# An antibody Fv against a DUF2922 domain-containing protein

The binder covered a helical face of a DUF2922 domain-containing protein from Enterococcaceae, along with neighbouring strand and loop residues. This surface mixed acidic and hydrophobic side chains.

Target sequence: MKKLTMTFLNEAGNKTYLKPTVASEDLAADKVKEVMDSITDLDLFEKSGEKMYVETKSAKYTETTVTELF

Starting Fv: VH: QITLKESGPTLVKPTQTLTLTCTFSGFSLSSYRVVDSWIRQPPGKALEWLASILALGIPLNNPSLKSRLTVTKDTSKNQVVLTMTNMDPVDTATYYCARDDGKTKARQTFDIWGQGTLVTVSS VL: DIQMTQSPSSLSTSVGDRVTITCRASQDIGKKLAWYQQKPGKAPKLLIYAASSLQSGVASRFSGSGSGTDFTFTISSLQPEDVATYFCQQYKGGTATFGQGTKLEIK

Predicted starting complex, target first:
């Protein structure tokens, strides 16, 4: 199963991450970007008043294979 | 046009868990900017936002209720589900689901509403 | 923790009159404010978003203004069908908070 990681920058320019928990098919890059843009549109805050998802940086799918030897 | 309908129990006892389902029907334009939400209104009182869920199942919960709320989305069934634990008589309210269509920007505004369902919490 | 305070809590006026309702946010919300109309037994109806943008299909007699913490909702000429409760709602920072409402009646 592939997992999606969305990488943003916060107000300080540091990376922040969102990893949707819903198993997803391979979405096209433009659809993933549309979701990321929605998150930045919502102007979400960190607890210290610093905006957490200010700029979209990157997104990737990661696939992990586990082979049991016994 | 998209319509929304809340379904679930209308009477629950204190301490029980409430589960409400919002079902979407009608013509739907596919958008990844959609914001779906649950809002409640106690009789004669102000509206209270409970939770929202974005595309890909990303939730936003009201911080004052965060430990009691779970919101999930099943796109294959066109459903959004709210679970609220440890119900109390003060939670008696009309529960609405609502959607912002996500036109050019995602917003937590509510332009499409269900009819609402009254949930009474009583022994 | 953004609180919204509406004024007045109720008002009674005549058909054709100009109606003004105000809403104050406890902190700066920019223009992230919406106005709703709610009739008894019905879900709210979105009238205005982004402080001043009229929702599609809403009559032009409804308007909104303001930015920051102070917002105004206006009905330019009250019609009989405008009897309802009106709510403001902020949507800054991934939360939503409603005002307590203003009940509008006709004399």
């Amino acid at each position: 199963m592939k997992k999606l990681t969305m990488t943003f920058l916060n107000e300080a320019g540091n990376k922040t991450y969102l990893k949707p928990t819903v198993a997803s098919e391979d979405l096209a890059a433009d659809k993933v970007k549309e979701v990321m843009d929605s998150i930045t549109d919502l102007d979400l805050f960190e607890k210290s008043g610093e905006k957490m998802y200010v700029e979209t940086k990157s997104a990737k799918y990661t696939e992990t294979t586990v082979t049991e030897l016994f | 046009q998209i319509t929304l309908k809340e379904s679930g129990p209308t009477l629950v006892k204190p301490t029980q868990t409430l589960t409400l389902t919002c079902t979407f029907s009608g013509f739907s334009l596919s958008s990844y900017r959609v914001v779906d939400s649950w809002i409640r209104q106690p009789p004669g009182k102000a509206l209270e936002w409970l939770a929202s869920i974005l595309a890909l199942g990303i939730p936003l919960n009201n911080p004052s209720l965060k430990s009691r709320l779970t919101v999930t989305k099943d796109t294959s069934k066109n459903q959004v589900v709210l679970t609220m634990t440890n119900m109390d008589p003060v939670d008696t309210a009309t529960y609405y689901c609502a959607r912002d269509d996500g036109k050019t920007k995602a917003r937590q505004t509510f332009d499409i509403w269900g009819q609402g369902t009254l949930v009474t919490v009583s022994s | 923790d953004i609180q919204m305070t509406q004024s007045p809590s109720s008002l009674s006026t005549s058909v054709g009159d100009r109606v003004t309702i105000t809403c104050r946010a406890s902190q700066d919300i920019g223009k992230k404010l919406a106005w709703y109309q709610q009739k008894p037994g019905k879900a709210p109806k979105l009238l205005i978003y982004a402080a001043s943008s009229l929702q599609s299909g809403v009559a032009s007699r409804f308007s909104g203004s303001g930015s920051g913490t102070d917002f105004t909702f206006t009905i330019s000429s009250l019609q009989p069908e405008d009897v309802a409760t009106y709510f403001c709602q902020q949507y800054k920072g991934g939360t939503a908070t409603f005002g307590q409402g203003t009940k509008l009646e006709i004399k």

Binder residues are marked HC (heavy chain) or LC (light chain) and numbered sequentially along each chain; unmarked residues belong to the target. Initially, the heavy chain lay along the helix from Lys31 to Leu42, while the light chain met the following loop, Asp43 to Phe45. All structures and effects on binding were a prediction model's estimates, presumably reasonable but never measured.

## The interface rim and Asp41

The first design, HC L29D, changed a CDR-H1 leucine with no steady target contact. It was predicted to be tolerated, binding about as well as the starting Fv, which remained the current lead. The aspartate found no partner either, although HC Arg107 gained a hydrogen bond to Ser38.

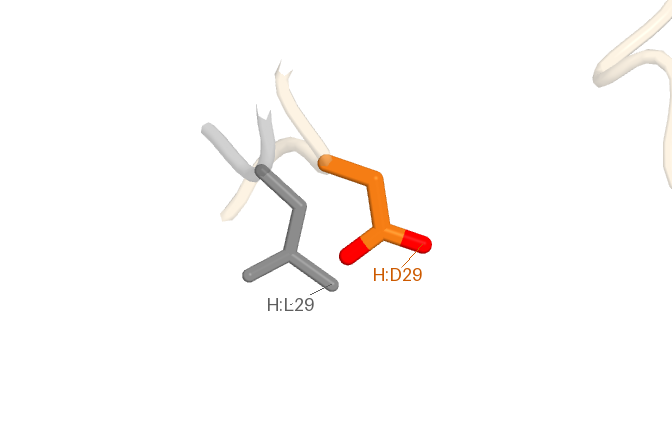
HC L29D, with the old side chain gray and the new one orange; target residues, blue in close-ups, are too distant to appear here. Dashes in these pictures mark polar contacts in a single prediction; the text goes by what most predictions agree on, which may be fewer bonds.

HC L29D/G57N/K105R came with LC K31N. HC Gly57 had grazed Val22 and HC Lys105 had rested against Asp41; the other two lacked steady contacts. This was a better predicted binder and became the current lead. HC Asn57 settled against Val22 and HC Arg105 added a salt bridge to Asp41, while LC Gly94 lost its backbone hydrogen bond to Leu42. Either new contact may have helped, but neither was tested alone.

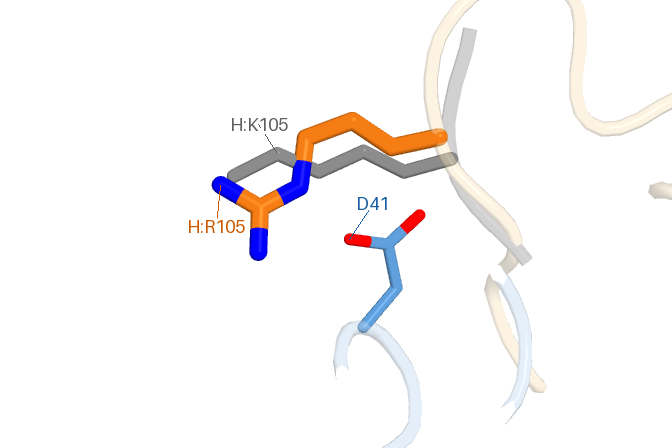
HC K105R beside target Asp41.

## CDR-H1 and CDR-H2 near the start of the helix

HC S31H/Y32F/I58W was combined with LC G93Q. HC Tyr32 had covered Lys31, Glu34 and Val35, and HC Ile58 had met Leu18 and Pro20; the other two made only glancing contacts. The predicted loss was large. No reliable pose emerged, so contacts could not explain it.

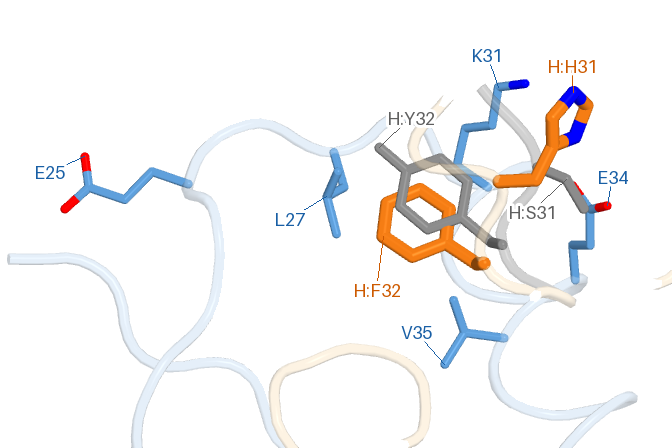
HC S31H/Y32F near target Leu27, Lys31, Glu34 and Val35.

HC S30L/R33T/L56P/R107N replaced HC Arg33, salt-bridged to Glu34, and HC Leu56, nestled among Pro20, Leu27 and Val35, plus two residues lightly touching the helix. The design was predicted to bind far worse and could not be placed with confidence. Lost charge pairing or a proline-distorted loop were possible causes.

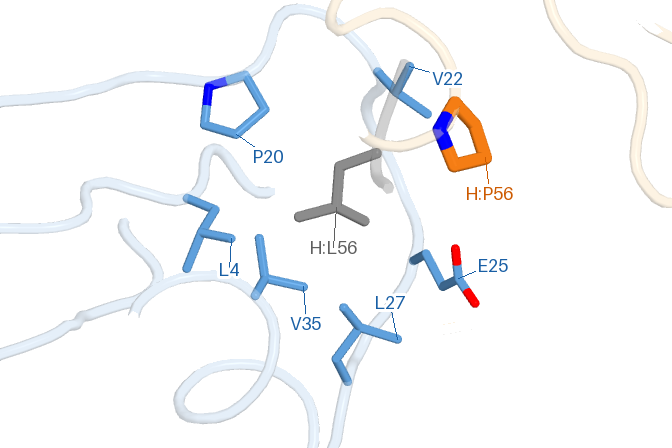
HC L56P, overlaid on the earlier pose, near target Pro20, Leu27 and Val35.

## The CDR3 loops and the end of the helix

HC D111A and LC G93N changed an aspartate without steady contacts and a glycine that skimmed Leu42 through Phe45. A predicted gain made this the current lead. LC Asn93 lay against Phe45 and hydrogen-bonded to its backbone, plausibly anchoring that loop. Elsewhere, HC Leu54 reached Ser38 and Ile39, though some other helix contacts lapsed. HC Ala111 stayed off the target but might have contributed indirectly.

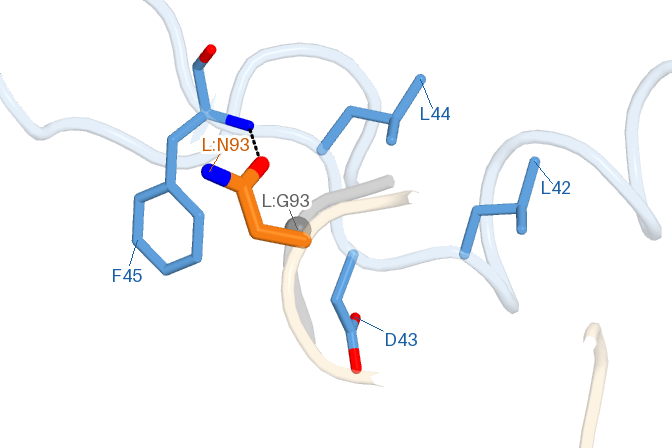
LC G93N beside target Leu42, Asp43, Leu44 and Phe45.

Before HC I58M/R107L, the isoleucine touched Leu18, and the arginine lay across Ser38, Asp41 and Leu42, salt-bridged to Asp41. The pair gave a poorer predicted binder. HC Met58 additionally reached Met6, Pro20 and Ile39, but HC Leu107 could not keep the salt bridge, and HC Leu54 left Ser38 and Ile39. Those losses may have outweighed the added hydrophobic contact.

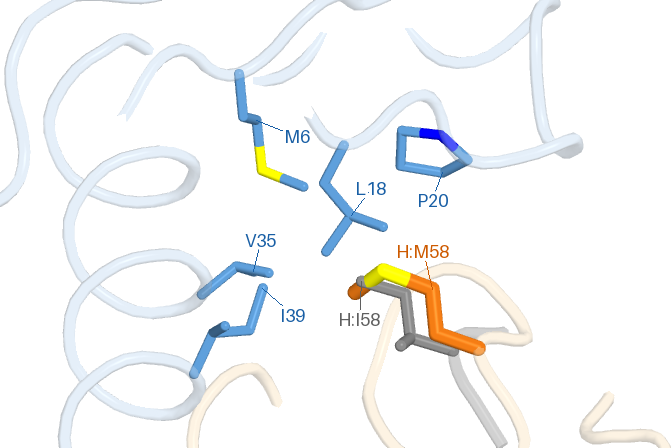
HC I58M among target Met6, Leu18, Pro20 and Ile39.

## The hydrophobic surface under CDR-H2

HC V35T/A55L altered residues that brushed target Ser38 and Val35, respectively. It was predicted to be severely damaging. HC Leu55 pressed against Val35, HC Thr35 had no steady contact, and HC Tyr32 and HC Asn57 lost Leu27 and Val22, respectively. The larger leucine might have displaced its neighbours, though the threonine could also have mattered.

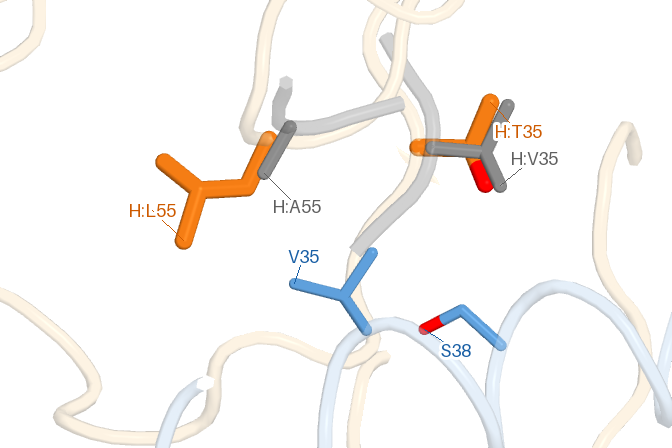
HC V35T/A55L with target Val35 and Ser38.

HC L56G/L60I was paired with LC K92G/N93L. HC Leu56 had contacted Pro20, Leu27 and Val35, HC Leu60 had met Leu42 and Leu44, and both LC residues had touched Phe45. A large predicted loss followed. Both glycines scarcely reached the target, HC Ile60 kept only Leu42, and LC Leu93 touched Phe45 without the hydrogen bond. The interface had probably loosened at both ends.

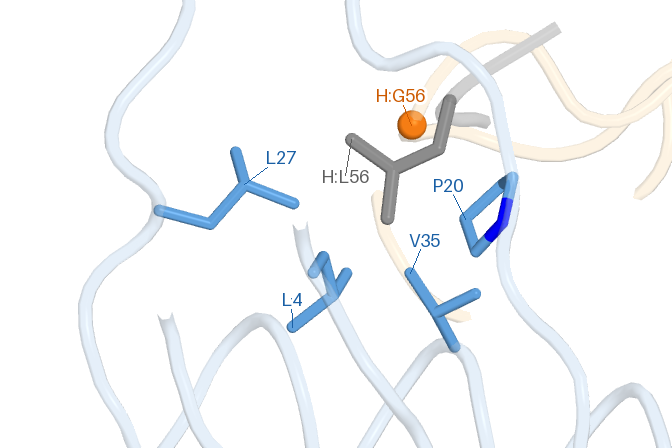
HC L56G near target Leu4, Pro20, Leu27 and Val35.

HC L54I alone reshaped a side chain spanning Ser38, Ile39 and Leu42. This design was predicted to bind worse. Isoleucine retained only Leu42, suggesting that branching nearer the backbone fitted the helix less well despite the same size.

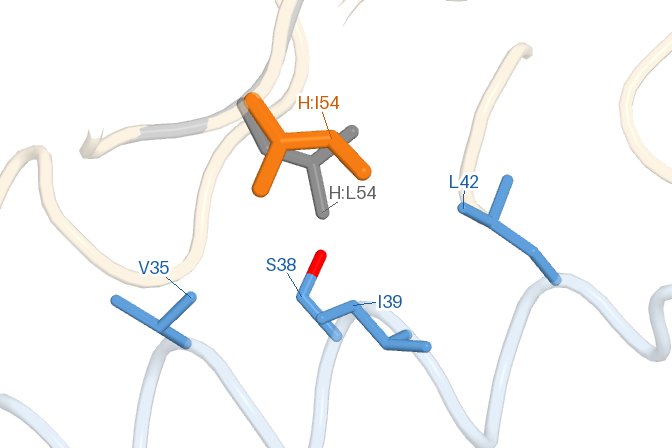
HC L54I against target Val35, Ser38, Ile39 and Leu42.

## The helix face from Lys31 to Asp41

HC Y32R replaced the ring lying against Leu27, Lys31, Glu34 and Val35. The result was a far poorer predicted binder. Arginine kept the helix contacts and added a backbone hydrogen bond to Glu34, but lost Leu27 and formed no salt bridge. A flexible, charged chain probably suited this partly hydrophobic site poorly.

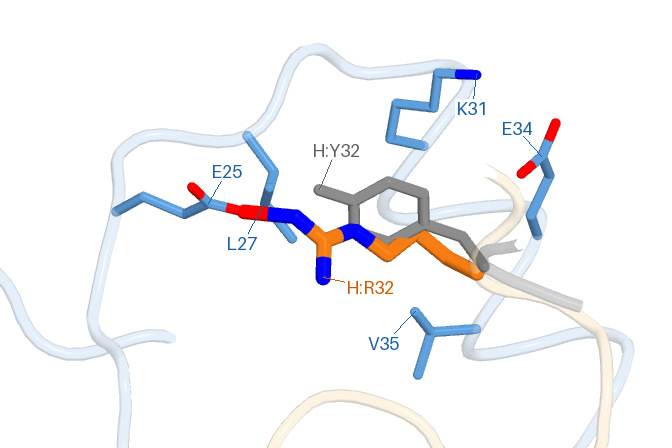
HC Y32R among target Leu27, Lys31, Glu34 and Val35.

HC Y32R/R33W/L54S/R105N replaced the same ring, two arginines paired with Asp41, and the leucine over Ser38, Ile39 and Leu42. Predicted binding was far worse. Without a dependable pose, the loss could not be traced to particular contacts.

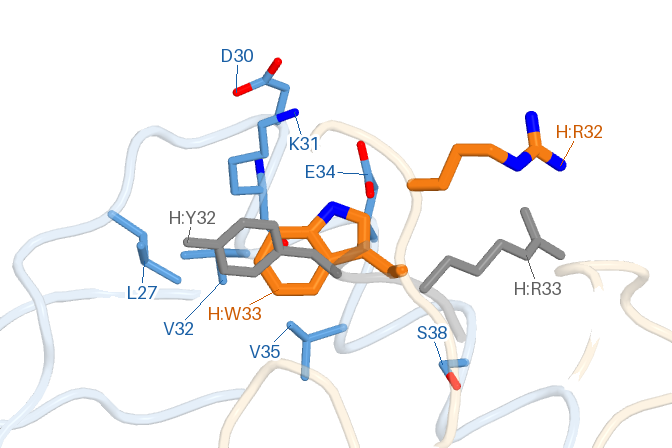
HC Y32R/R33W, overlaid on the earlier pose, near target Lys31, Glu34, Val35 and Ser38.

HC Y32P put proline in place of the tyrosine bridging Leu27 and the helix. The change was predicted to be highly damaging. Proline touched only Glu34, and HC Leu54 slipped off Ser38 and Ile39. Its short reach and constrained backbone may both have contributed.

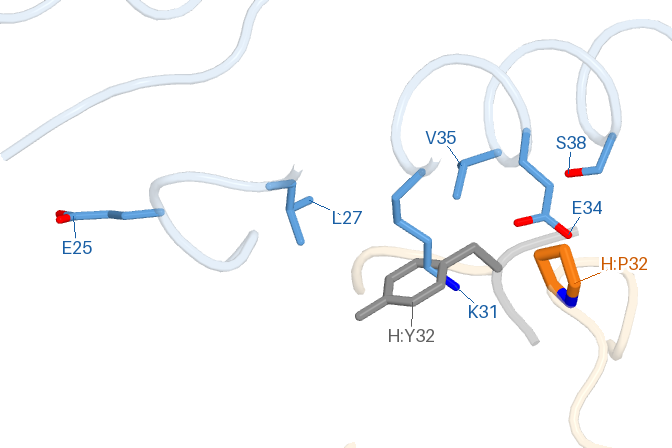
HC Y32P with target Leu27, Lys31, Glu34, Val35 and Ser38.

HC A55Y/R107Y replaced the alanine grazing Val35 and an arginine paired with Asp41. This brought a large predicted loss. HC Tyr55 lay on Val35, and HC Tyr107 traded the salt bridge for a hydrogen bond. HC Tyr32 lost Leu27, as in the design containing HC Leu55, so both crowding and lost charge were plausible causes.

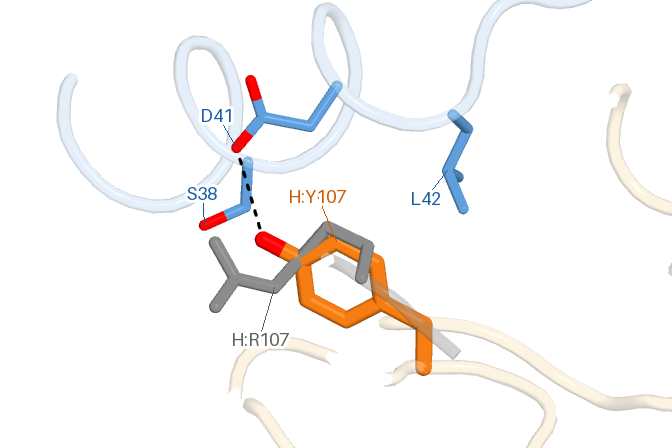
HC R107Y beside target Ser38, Asp41 and Leu42.

HC R33Q changed an arginine with a salt bridge to Asp41 and a backbone hydrogen bond to Ser38. It was a poorer predicted binder than the current lead. Glutamine kept the hydrogen bond and touched Glu34, leaving the missing charge pair as the likeliest explanation.

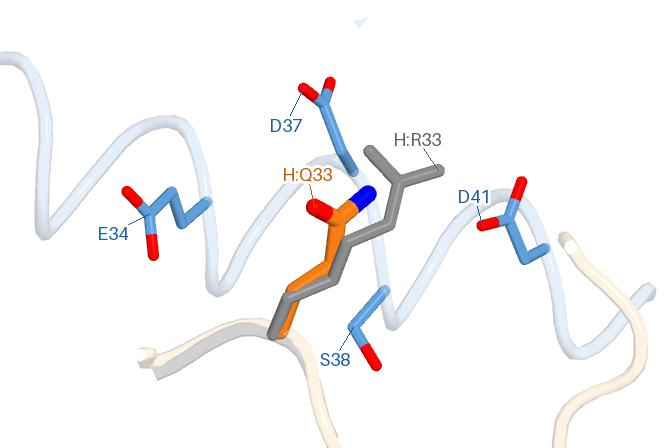
HC R33Q near target Glu34, Asp37, Ser38 and Asp41.

HC Y32Q placed a neutral amide where tyrosine met Leu27, Lys31, Glu34 and Val35. It was predicted to bind worse. Glutamine contacted Lys31 and Val35 and made a backbone hydrogen bond to Glu34. The loss was milder than with arginine or proline, but all three missed Leu27, suggesting that the broad aromatic ring mattered.

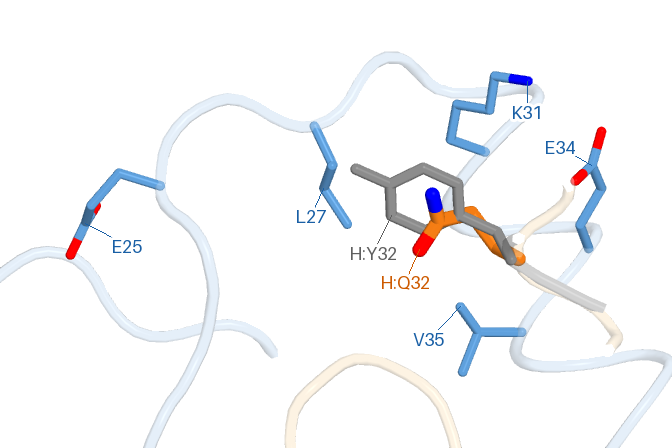
HC Y32Q among target Leu27, Lys31, Glu34 and Val35.

## CDR-L3 at Phe45 and CDR-H1 at Ser38

LC K92Y exchanged a lysine resting on Phe45 for tyrosine. The change was predicted to be advantageous and was carried into the current lead. LC Tyr92 kept that contact, and an aromatic ring probably complemented phenylalanine better than a charged chain did. Elsewhere, HC Tyr32 regained its backbone hydrogen bond to Glu34, and HC Arg33 settled against Asp37 and Ser38.

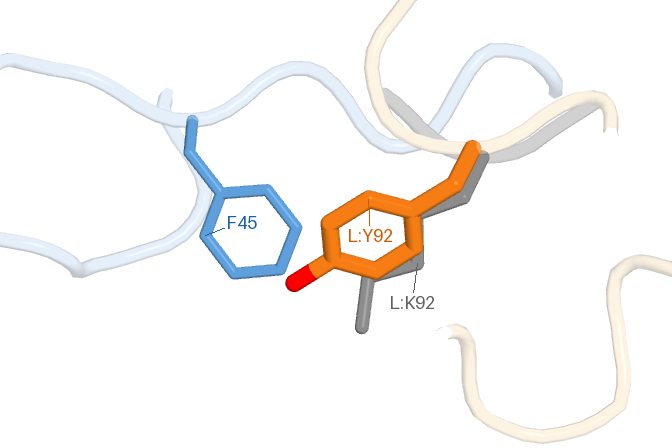
LC K92Y beside target Phe45.

HC R33Q/V34I/L60I came with LC G94Y. HC Arg33 had run along the helix to Asp41 and HC Leu60 had contacted Leu42, while HC Val34 and LC Gly94 had brushed Ser38 and Leu44, respectively. The design was predicted to bind far worse. LC Tyr94 reached Leu44 and Phe45, and HC Ile60 shifted to Leu44, but HC Gln33 kept only Ser38 and HC Ile34 had no steady contact. The lost salt bridge probably contributed, given the earlier result for HC R33Q alone.

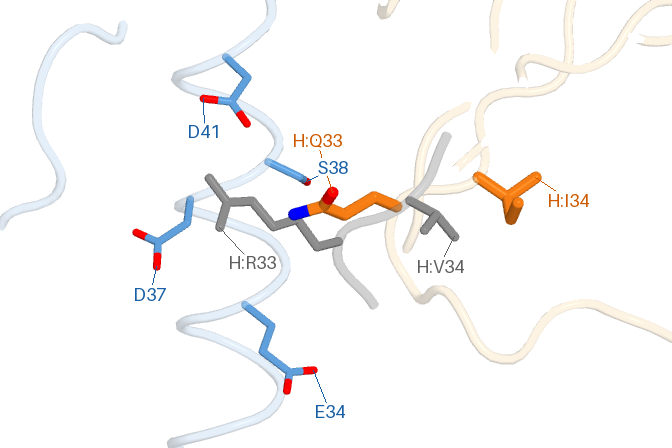
HC R33Q/V34I near target Glu34, Asp37, Ser38 and Asp41.

## The whole interface

The best design overall carried HC L29D/G57N/K105R/D111A and LC K31N/K92Y/G93N. It was a far better predicted binder than the starting Fv, with a confidently modelled interface.

Final Fv: VH: QITLKESGPTLVKPTQTLTLTCTFSGFSDSSYRVVDSWIRQPPGKALEWLASILALNIPLNNPSLKSRLTVTKDTSKNQVVLTMTNMDPVDTATYYCARDDGKTRARQTFAIWGQGTLVTVSS VL: DIQMTQSPSSLSTSVGDRVTITCRASQDIGNKLAWYQQKPGKAPKLLIYAASSLQSGVASRFSGSGSGTDFTFTISSLQPEDVATYFCQQYYNGTATFGQGTKLEIK

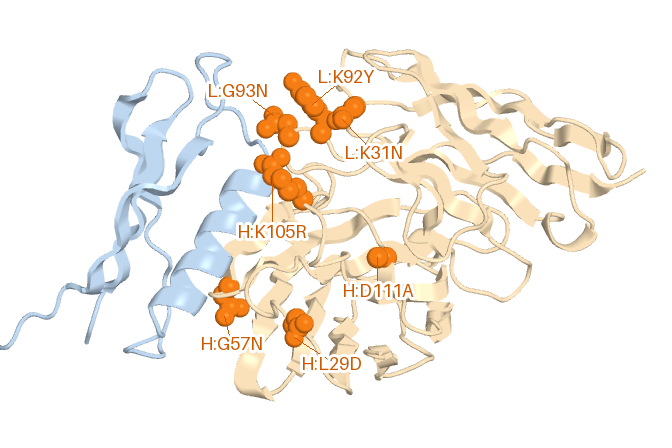
The final complex, with the target pale blue, the binder pale orange and side chains differing from the start as orange spheres.

The predictions favored tyrosine at HC 32, spanning Leu27 and the helix, and leucine at HC 54, over Ser38, Ile39 and Leu42. They also favored positive charge around Asp41, supplied by HC Arg33, HC Arg105 and HC Arg107, although only the first was tested alone. At Phe45 they preferred an aromatic LC Tyr92. Combined changes gave less direct support to a hydrogen-bonding LC Asn93 and to a hydrophobic HC Leu56 among Pro20, Leu27 and Val35.

The predictions argued against replacing HC Tyr32, moving the branch of HC Leu54 or neutralizing the arginines, and more tentatively against bulk at HC 55. Added hydrophobic contacts did not rescue designs that also gave up these interactions.